The target was a helix-turn-helix transcriptional regulator from Solirubrobacterales. Its binding site spanned several short helices and their connecting loops, mixing exposed hydrophobic side chains with charged ones, notably arginines.

Target sequence: MNAALTPQQALGRAVAERRRTLGLTQEELALRAELHQRWISNVETGRRNPSYSSLRRLARGLTMRTSELVRLAEESDTTSGDG

Starting sequence of the 75-residue minibinder: MPPTYAELRAEARELAERLAAAVAAVTEPRIREGLRRARINVRGMLVLSPEELTREDFEEVLREHQREMRELLAQ

The two are predicted to dock like this:
């Protein structure tokens, strides 16, 4: 039905879902990751592609491994239905 | 002419230094915590690349944090 998510959109959904599971606001996540909350918001809405170093900081703020965050993003990706 | 990205980054570094000094100097806990959070946010701008935070966004959030510091210190 809907078009496939871009990689940035899939990552953003995974970040937002994990953050909400932890009960964190975007500001709280930004403080944990020591990244700016404007950037957190942009990542969650799919507007920005993190550098690898920023992705690692983000995963640490979400109390998870970078590999686990990527796996969650891939689960939000519709590759099984539409590559 | 709008400031260059390098000029904005220099302003942000100066702001982070001023925030650090203010955190050390202010004793009121609520104000100090606000300054501490602002410092973390400003430092968070400086670790991002121009592709991650554009010049326009950088300028906007820098001006917001400059204002935030002034408002916190005015209490």
């Amino acid at each position: 039905m809907n078009a496939a998510l871009t990689p940035q959109q899939a990552l953003g959904r995974a970040v937002a879902e994990r953050r909400r599971t932890l009960g964190l606001t975007q500001e709280e996540l930004a403080l944990r990751a020591e990244l700016h909350q404007r950037w957190i918001s942009n990542v969650e809405t799919g507007r920005r592609n993190p550098s690898y170093s920023s992705l690692r900081r983000l995963a640490r703020g979400l109390t998870m491994r970078t590999s686990e965050l990527v796996r969650l993003a891939e689960e939000s990706d519709t590759t099984s239905g539409d590559g | 002419m709008p400031p260059t990205y390098a000029e904005l980054r220099a302003e942000a570094r100066e702001l982070a230094e001023r925030l650090a000094a203010a955190v050390a100097a202010v004793t009121e806990p609520r104000i100090r915590e606000g300054l501490r959070r602002a410092r973390i946010n400003v430092r968070g701008m400086l670790v991002l690349s121009p592709e991650e935070l554009t010049r326009e966004d950088f300028e906007e959030v820098l001006r917001e944090h400059q204002r935030e510091m002034r408002e916190l210190l005015a209490q």

Structures and outcomes alike were computed, with nothing measured in a laboratory. At the start, binder helix 2 lay against target Glu27, Leu31, Glu34, His36 and Arg57. The following loop met target Leu35, Trp39, Ser51 and Ser54, and helix 3 faced target His36, Arg38 and Arg48. Each design was built from and compared with the reference, the best design so far, which was initially the starting sequence.

In Ile40Arg+Glu51Gly+Glu64Ser, the original Ile40 had rested on target Leu31 and Glu34, Glu51 had grazed target Arg48, and Glu64 had formed a salt bridge with target Arg38. Affinity was estimated to be lower than the reference's. Arg40 kept only target Leu31, and Ser64 had no lasting contact. Binder Leu53 gained target Trp39, but Leu48 left target Leu35 and Asp57 lost its bridge to target Arg48. Weaker pairing with the arginines probably contributed.

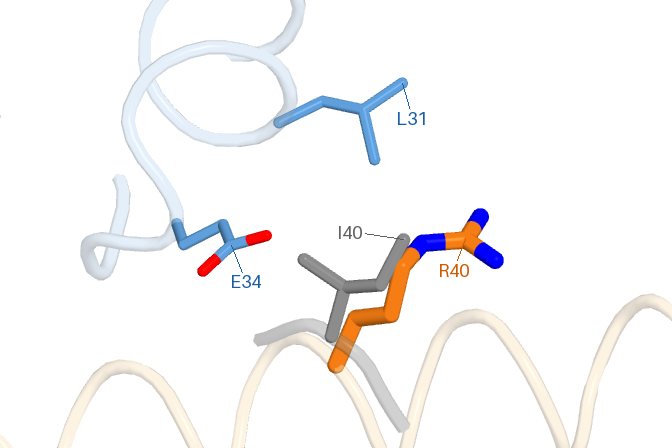
Ile40Arg is shown near target Leu31 and Glu34, with the old side chain gray, the new one orange and target residues blue. In every panel, a dashed line is a polar contact in that particular model; the text counts only contacts that most of the models share.

Glu51Val+Asp57Ser+Glu64Asp altered acids facing target Arg48 and Arg38. Predicted binding was much lower. Asp64 still bridged to target Arg38, but Val51 and Ser57 only brushed target Arg48, and binder Leu48 lost target Leu35. Removing negative charge opposite this basic patch was a plausible cause.

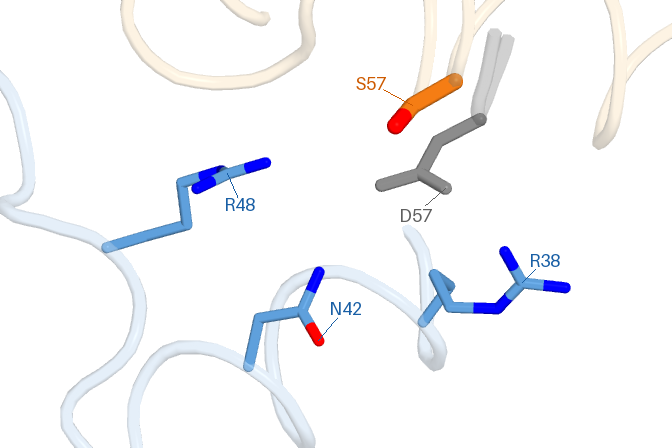
Asp57Ser is shown with target Arg38, Asn42 and Arg48.

Val47Ile+Glu64Gln+His65Gln replaced residues that had, respectively, touched target Arg57, paired with target Arg38 and hydrogen-bonded to target His36. With these swaps, engagement was predicted to be severely impaired. Ile47 kept its contact, whereas Gln64 had no stable partner and Gln65 scarcely reached target His36. Neutral amides apparently could not stand in for the helix 3 carboxylate and imidazole.

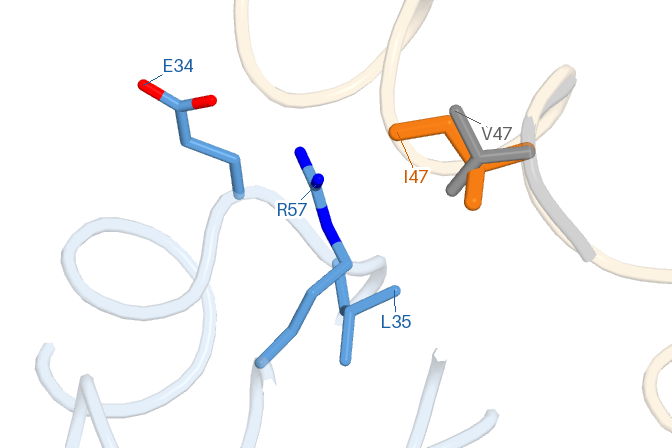
Val47Ile is shown with target Glu34, Leu35 and Arg57.

Gly44Leu+Leu48Tyr+Asp57Asn enlarged a glycine lying close to target Glu34, Leu35 and His36 and a leucine seated on target Leu35 and Trp39, and neutralized the partner of target Arg48. The design was expected to bind far less avidly than the reference. It could not be placed reliably on the target, so crowding and lost charge were only possible explanations.

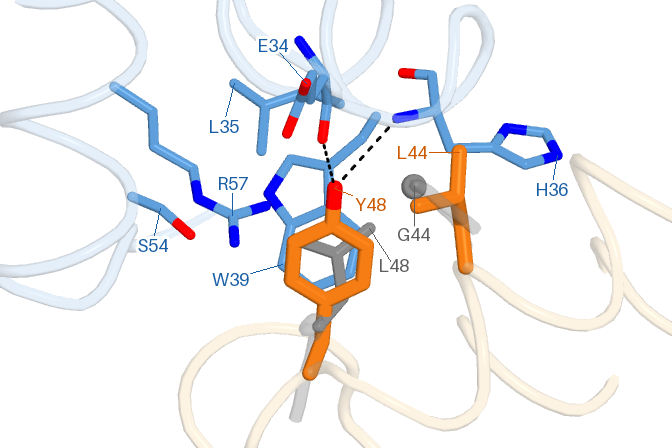
Leu48Tyr and Gly44Leu are shown with target Glu34, Leu35, His36 and Trp39.

Met45Pro+Asp57Phe+Glu64Asp changed a methionine lying against target His36 and the acids bridging to target Arg48 and Arg38. The prediction classed it as strongly affinity-lowering. No dependable binding arrangement emerged. Proline may have distorted helix 2, and phenylalanine offered no charge to an arginine.

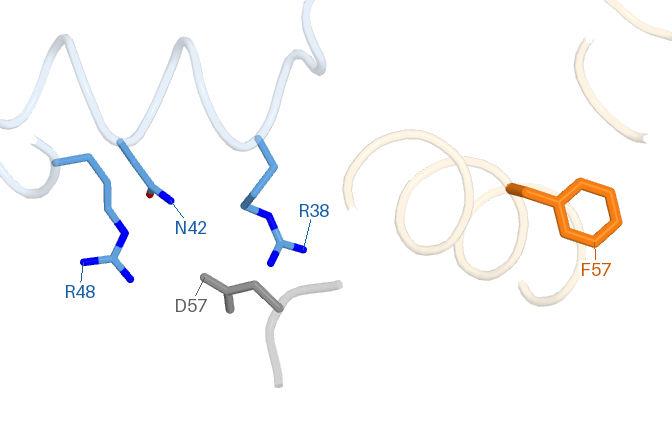
Asp57Phe is overlaid on the reference pose beside target Arg38, Asn42 and Arg48.

In Asn41Ser+Glu52Asp+Glu60Arg, Asn41 had touched target His36, Glu52 had hydrogen-bonded to target Ser51 and Ser54, and Glu60 had paired with target Arg38. This binder was modelled as binding much less avidly than the reference. Asp52 kept the serine bonds and added target Trp39, but binder Ile40, Ser41 and Leu48 packed less fully. Arg60 sat near target Arg38, suggesting that repulsion had replaced attraction.

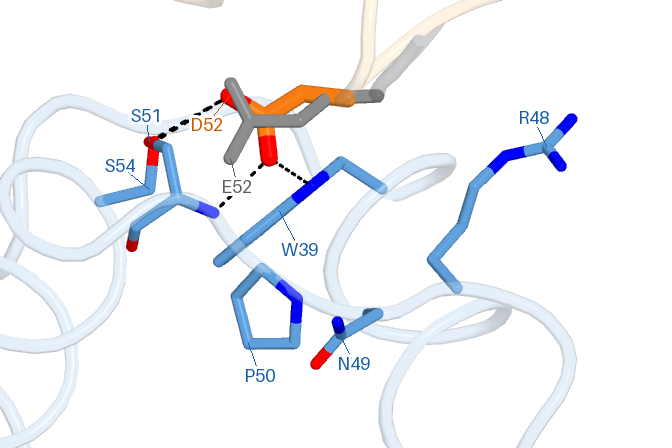
Glu52Asp is shown with target Trp39, Ser51 and Ser54.

Leu48Lys+Glu52Lys+Glu60Arg put positive charges where the binder had met target Leu35 and Trp39, the target serines, and target Arg38. Estimated affinity fell far below the reference's. The complex was too uncertain for contacts to be assigned, but basic side chains probably suited neither the hydrophobic patch nor the surrounding arginines.

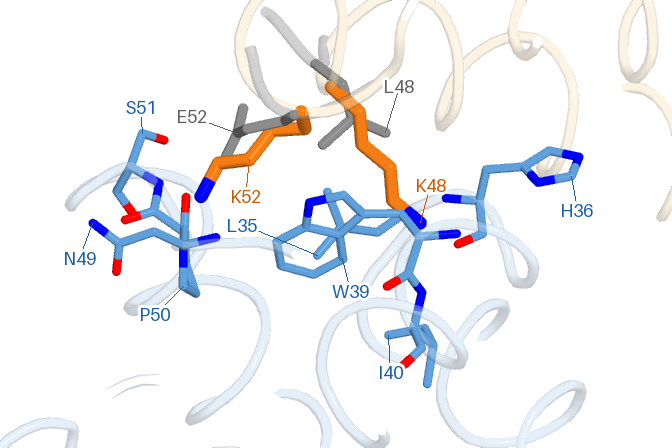
Glu52Lys and Leu48Lys are overlaid on the reference pose beside target Leu35, Trp39 and Ser51.

Asn41Arg+Leu48Pro+Glu51Lys replaced the asparagine at target His36, the leucine on target Leu35 and Trp39, and the glutamate skirting target Arg48. Computed binding was much lower, and the binder's position was unresolved. Proline may have reshaped the loop while removing leucine's packing, and the added positive charge may have opposed the target's own.

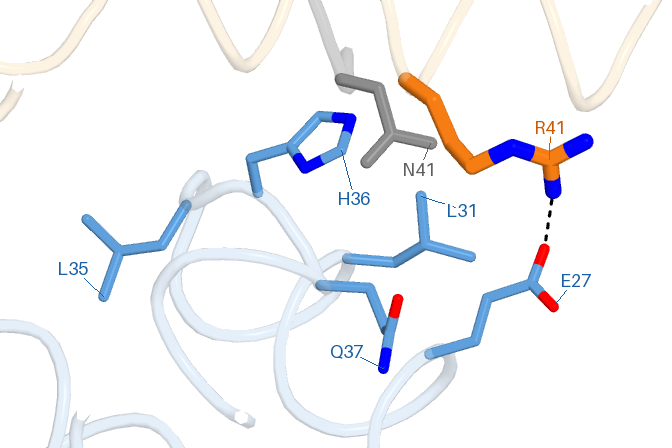
Asn41Arg is shown with target Glu27, Leu31 and His36.

In Ile40Leu+Glu52Asp+Thr54Val, Ile40 had covered target Leu31 and Glu34, Glu52 had held the target serines, and Thr54 had just reached target Arg48. Engagement was expected to be greatly impaired. Asp52 again bonded to target Trp39 and the serines, and Val54 leaned on target Arg48. However, Leu40 lost target Glu34, binder Arg37 lost target Leu31, and Leu48 lost target Leu35. The shorter acid may have kept its bonds at the expense of packing elsewhere.

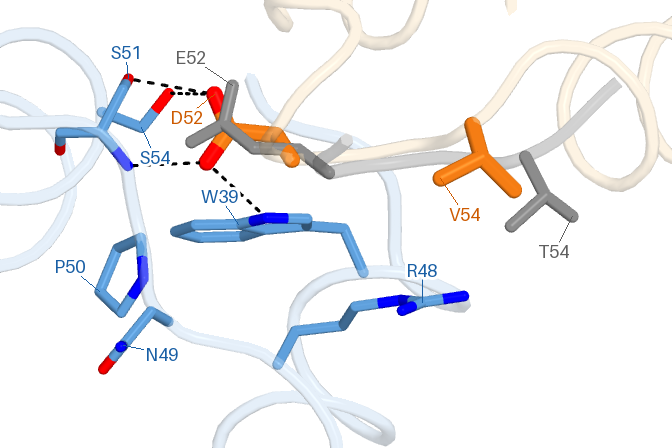
Glu52Asp and Thr54Val are shown with target Trp39, Arg48, Ser51 and Ser54.

Glu52Phe+Asp57Gly+Val61Pro removed the acids bound to the target serines and target Arg48, along with a valine set against target His36 and Arg38. The design was predicted to bind far less avidly than the reference. No trustworthy complex was obtained. Besides deleting polar contacts, the swaps put glycine and proline into helix 3, which may have destabilized it.

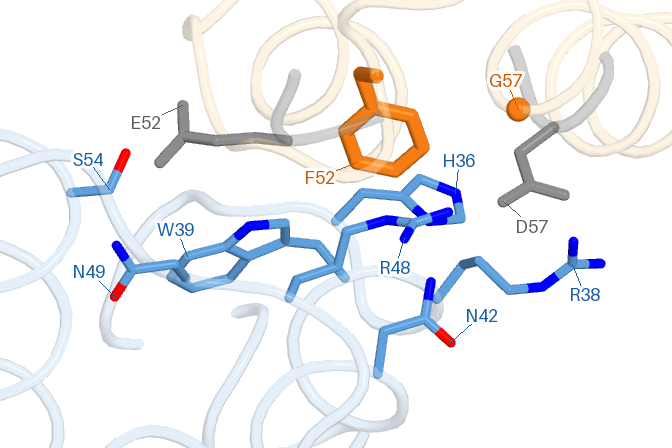
Glu52Phe and Asp57Gly are overlaid on the reference pose beside target Arg38, Trp39, Arg48 and Ser54.

In Arg37Gln+Ile40Ser+Asn41Phe, binder Arg37 had bridged to target Glu27 and shared target Leu31 with Ile40, while Asn41 had met target His36. The prediction classed the design as roughly affinity-preserving, and it was not carried forward. Gln37 kept target Leu31 without the salt bridge, and Ser40 made little contact, but Phe41 spread over target Glu27, Ala30, Leu31 and His36. Its broad nonpolar face may have offset the losses.

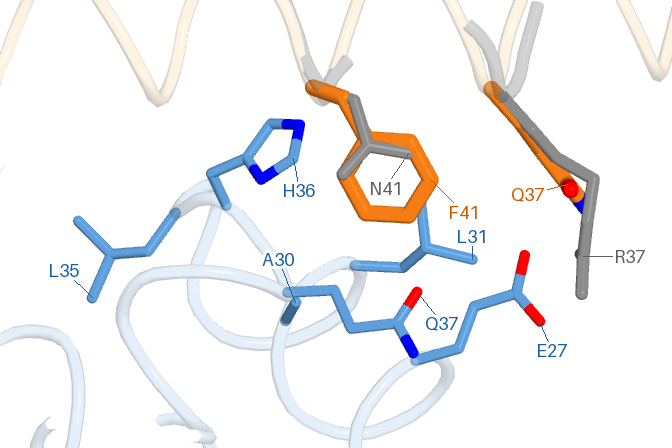
Asn41Phe and Arg37Gln are shown with target Glu27, Ala30, Leu31 and His36.

Asn41Ser+Val47Asn+Val61Ala changed the asparagine beside target His36, the valine on target Arg57, and the valine against target His36 and Arg38. This binder was expected to bind more avidly than the reference and took its place, with all three swaps retained. Asn47 stayed on target Arg57 and hydrogen-bonded to the backbone of target Glu34, while Ser41 and Ala61 made only glancing contacts. The new bond or reduced bulk near target Arg38 may have helped, but neither was tested alone.

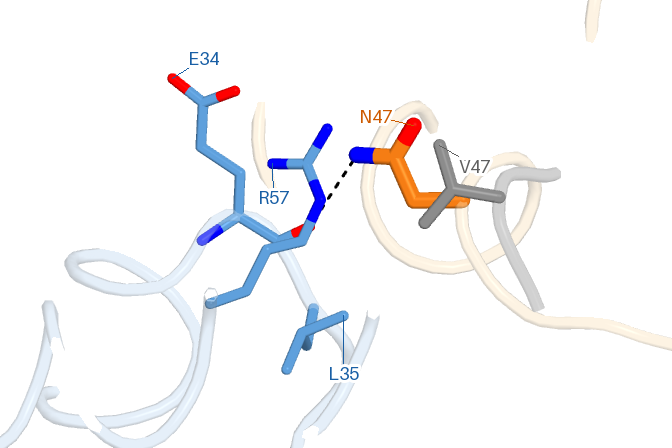
Val47Asn is shown with target Glu34, Leu35 and Arg57.

Ser41Leu+Asn47Val+Glu56Asp replaced the serine loosely facing target Leu31, Leu35 and His36, reverted the asparagine bonded to target Glu34, and shortened an acid with no lasting contact. Affinity was estimated to exceed the reference's, and this design became the reference. Leu41 settled on target Glu27, Ala30 and Leu31, and Val47 on target Leu35 and Arg57, while Asp56 remained free. Binder Leu53 gained target Arg38, and Asp57 hydrogen-bonded to target Asn42. Fuller hydrophobic packing along helix 2 was the likeliest reason, consistent with the earlier Phe41.

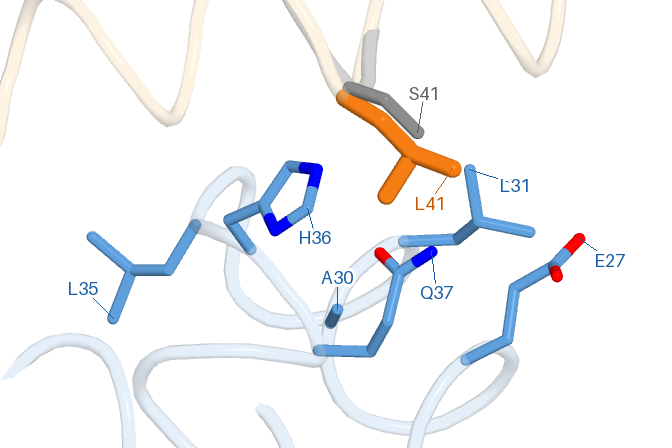
Ser41Leu is shown with target Glu27, Ala30 and Leu31.

Ile40Ser+Met45Lys+Glu52Ile put polar residues where the binder had covered target Leu31, Glu34 and His36, and a nonpolar one where it had bonded to the target serines. Predicted binding was much lower than the new reference's. No reliable pose was found. The swaps presumably sacrificed both hydrophobic cover and hydrogen bonds, which an isoleucine side chain cannot form.

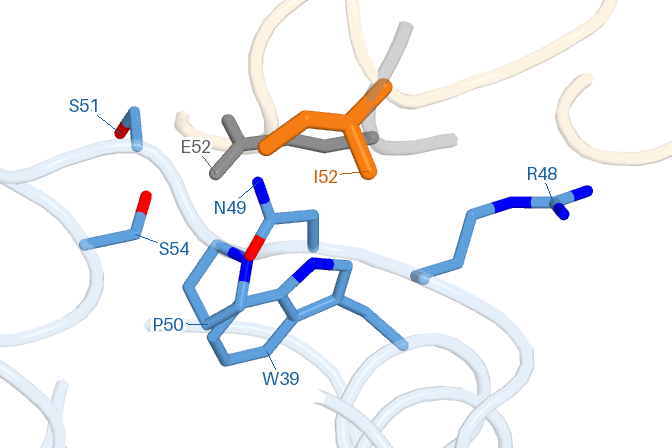
Glu52Ile is overlaid on the reference pose beside target Trp39, Ser51 and Ser54.

In Val47Thr+Glu52His+Glu64Leu, Val47 had touched target Leu35 and Arg57, Glu52 the target serines, and Glu64 target Arg38. Engagement was predicted to be sharply impaired. Thr47 hydrogen-bonded to target Arg57 and His52 to the backbone of target Asn49. These gains apparently could not replace the serine bonds, the Glu64 salt bridge and the cover that binder positions 47 and 48 had given target Leu35.

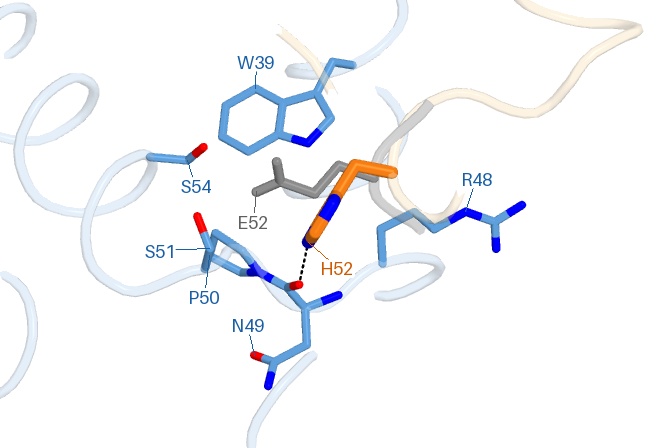
Glu52His is shown with target Asn49, Ser51 and Ser54.

Val47Phe+Glu52Tyr+Asp57Asn introduced rings at the positions contacting target Leu35, Arg57 and the serines, and neutralized the aspartate now lying against target Arg38 and Asn42. The design was expected to bind far less avidly than the reference. Its placement was uncertain, leaving no contacts to explain the result, although the rings may have been too large to fit.

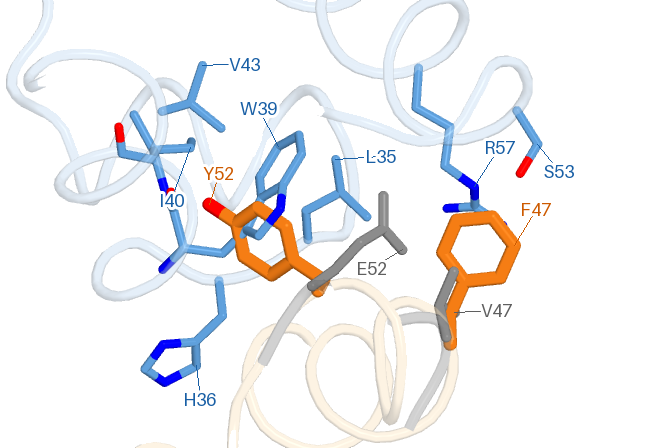
Glu52Tyr and Val47Phe are overlaid on the reference pose beside target Leu35, Trp39 and Arg57.

In Glu17Arg+Leu53Phe+Asp57Glu, Glu17 in helix 1 had lacked a stable target contact, Leu53 had touched target Arg38, and Asp57 had met target Arg38 and Asn42. The prediction classed the design as about affinity-neutral, and the reference was kept. Arg17 stayed unengaged, and Phe53 added target Trp39. Glu57 kept target Asn42 and bridged to target Arg48, which also bonded to the backbone of binder Glu52. Preserving hydrophobicity at 53 and charge at 57 seemed tolerable, but the contacts did not explain the absence of a gain.

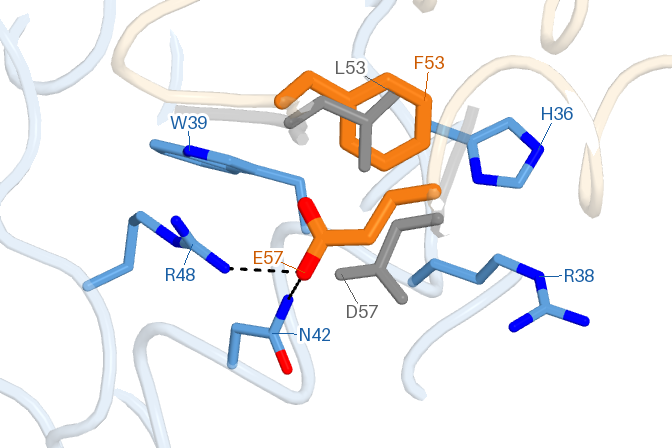
Asp57Glu and Leu53Phe are shown with target Arg38, Trp39, Asn42 and Arg48.

Gly44Tyr+Leu48Phe+Glu51Arg enlarged the glycine near target Glu34 and Leu35 and the leucine on target Leu35 and Trp39, and reversed a charge near target Arg48. Computed binding was much lower. Both rings packed against those same neighbours, but binder Ile40, Leu41 and Val47 lost target Glu34, Ala30 and Leu35, respectively. The bulk may have wedged helix 2 away, and Arg51 may have added repulsion.

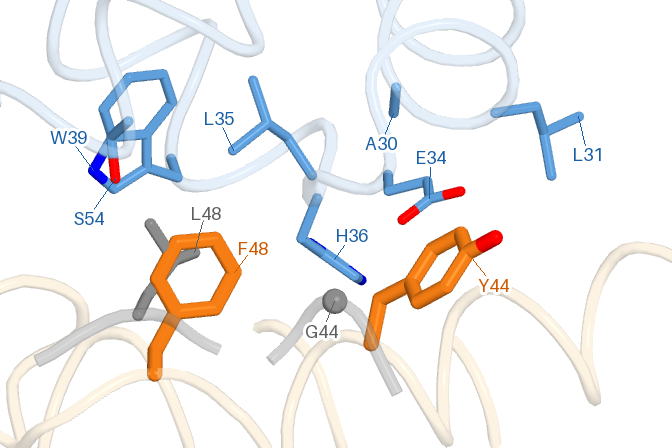
Leu48Phe and Gly44Tyr are shown with target Glu34, Leu35 and Trp39.

The best design overall came from Ser41Leu+Asn47Val+Glu56Asp and differed from the start by Asn41Leu+Glu56Asp+Val61Ala. It was predicted to bind far better than the start, with a confidently modelled interface.

Final sequence: MPPTYAELRAEARELAERLAAAVAAVTEPRIREGLRRARILVRGMLVLSPEELTRDDFEEALREHQREMRELLAQ

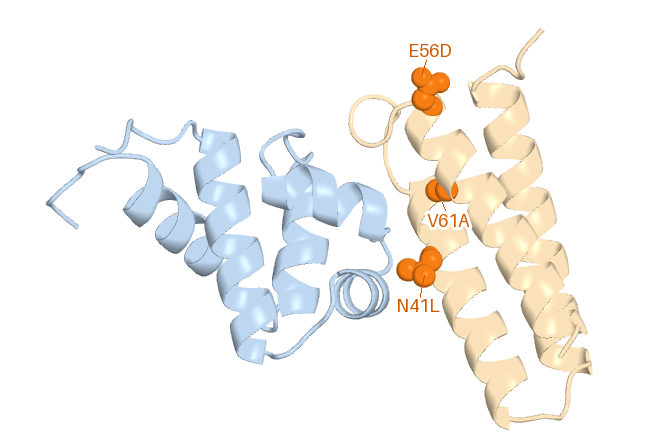
The final complex is shown with the target pale blue, the binder pale orange and side chains that differ from the start as orange spheres.

Because swaps always came in groups, the preferences of single positions remained inferences. The predictions favored a hydrophobic face on binder helix 2 and its loop: Ile40 and a sizeable nonpolar residue such as Leu41 over target Leu31, Met45 on target His36, Val47 on target Leu35 and Arg57, and Leu48 on target Leu35 and Trp39. They favored small residues at binder positions 44 and 61, and accepted leucine or phenylalanine at 53.

Among polar contacts, the predictions favored glutamate at binder position 52 for target Ser51 and Ser54, an acid of either length at 57 near target Asn42 and Arg48, and Glu60 and Glu64 for target Arg38. The best design also kept binder Arg37 on target Glu27 and His65 on target His36. The predictions disfavored designs that replaced Glu52, Leu48 or Glu64, neutralized position 57, added bulk at 44, introduced proline along the interface, or set positive charge opposite the target's arginines.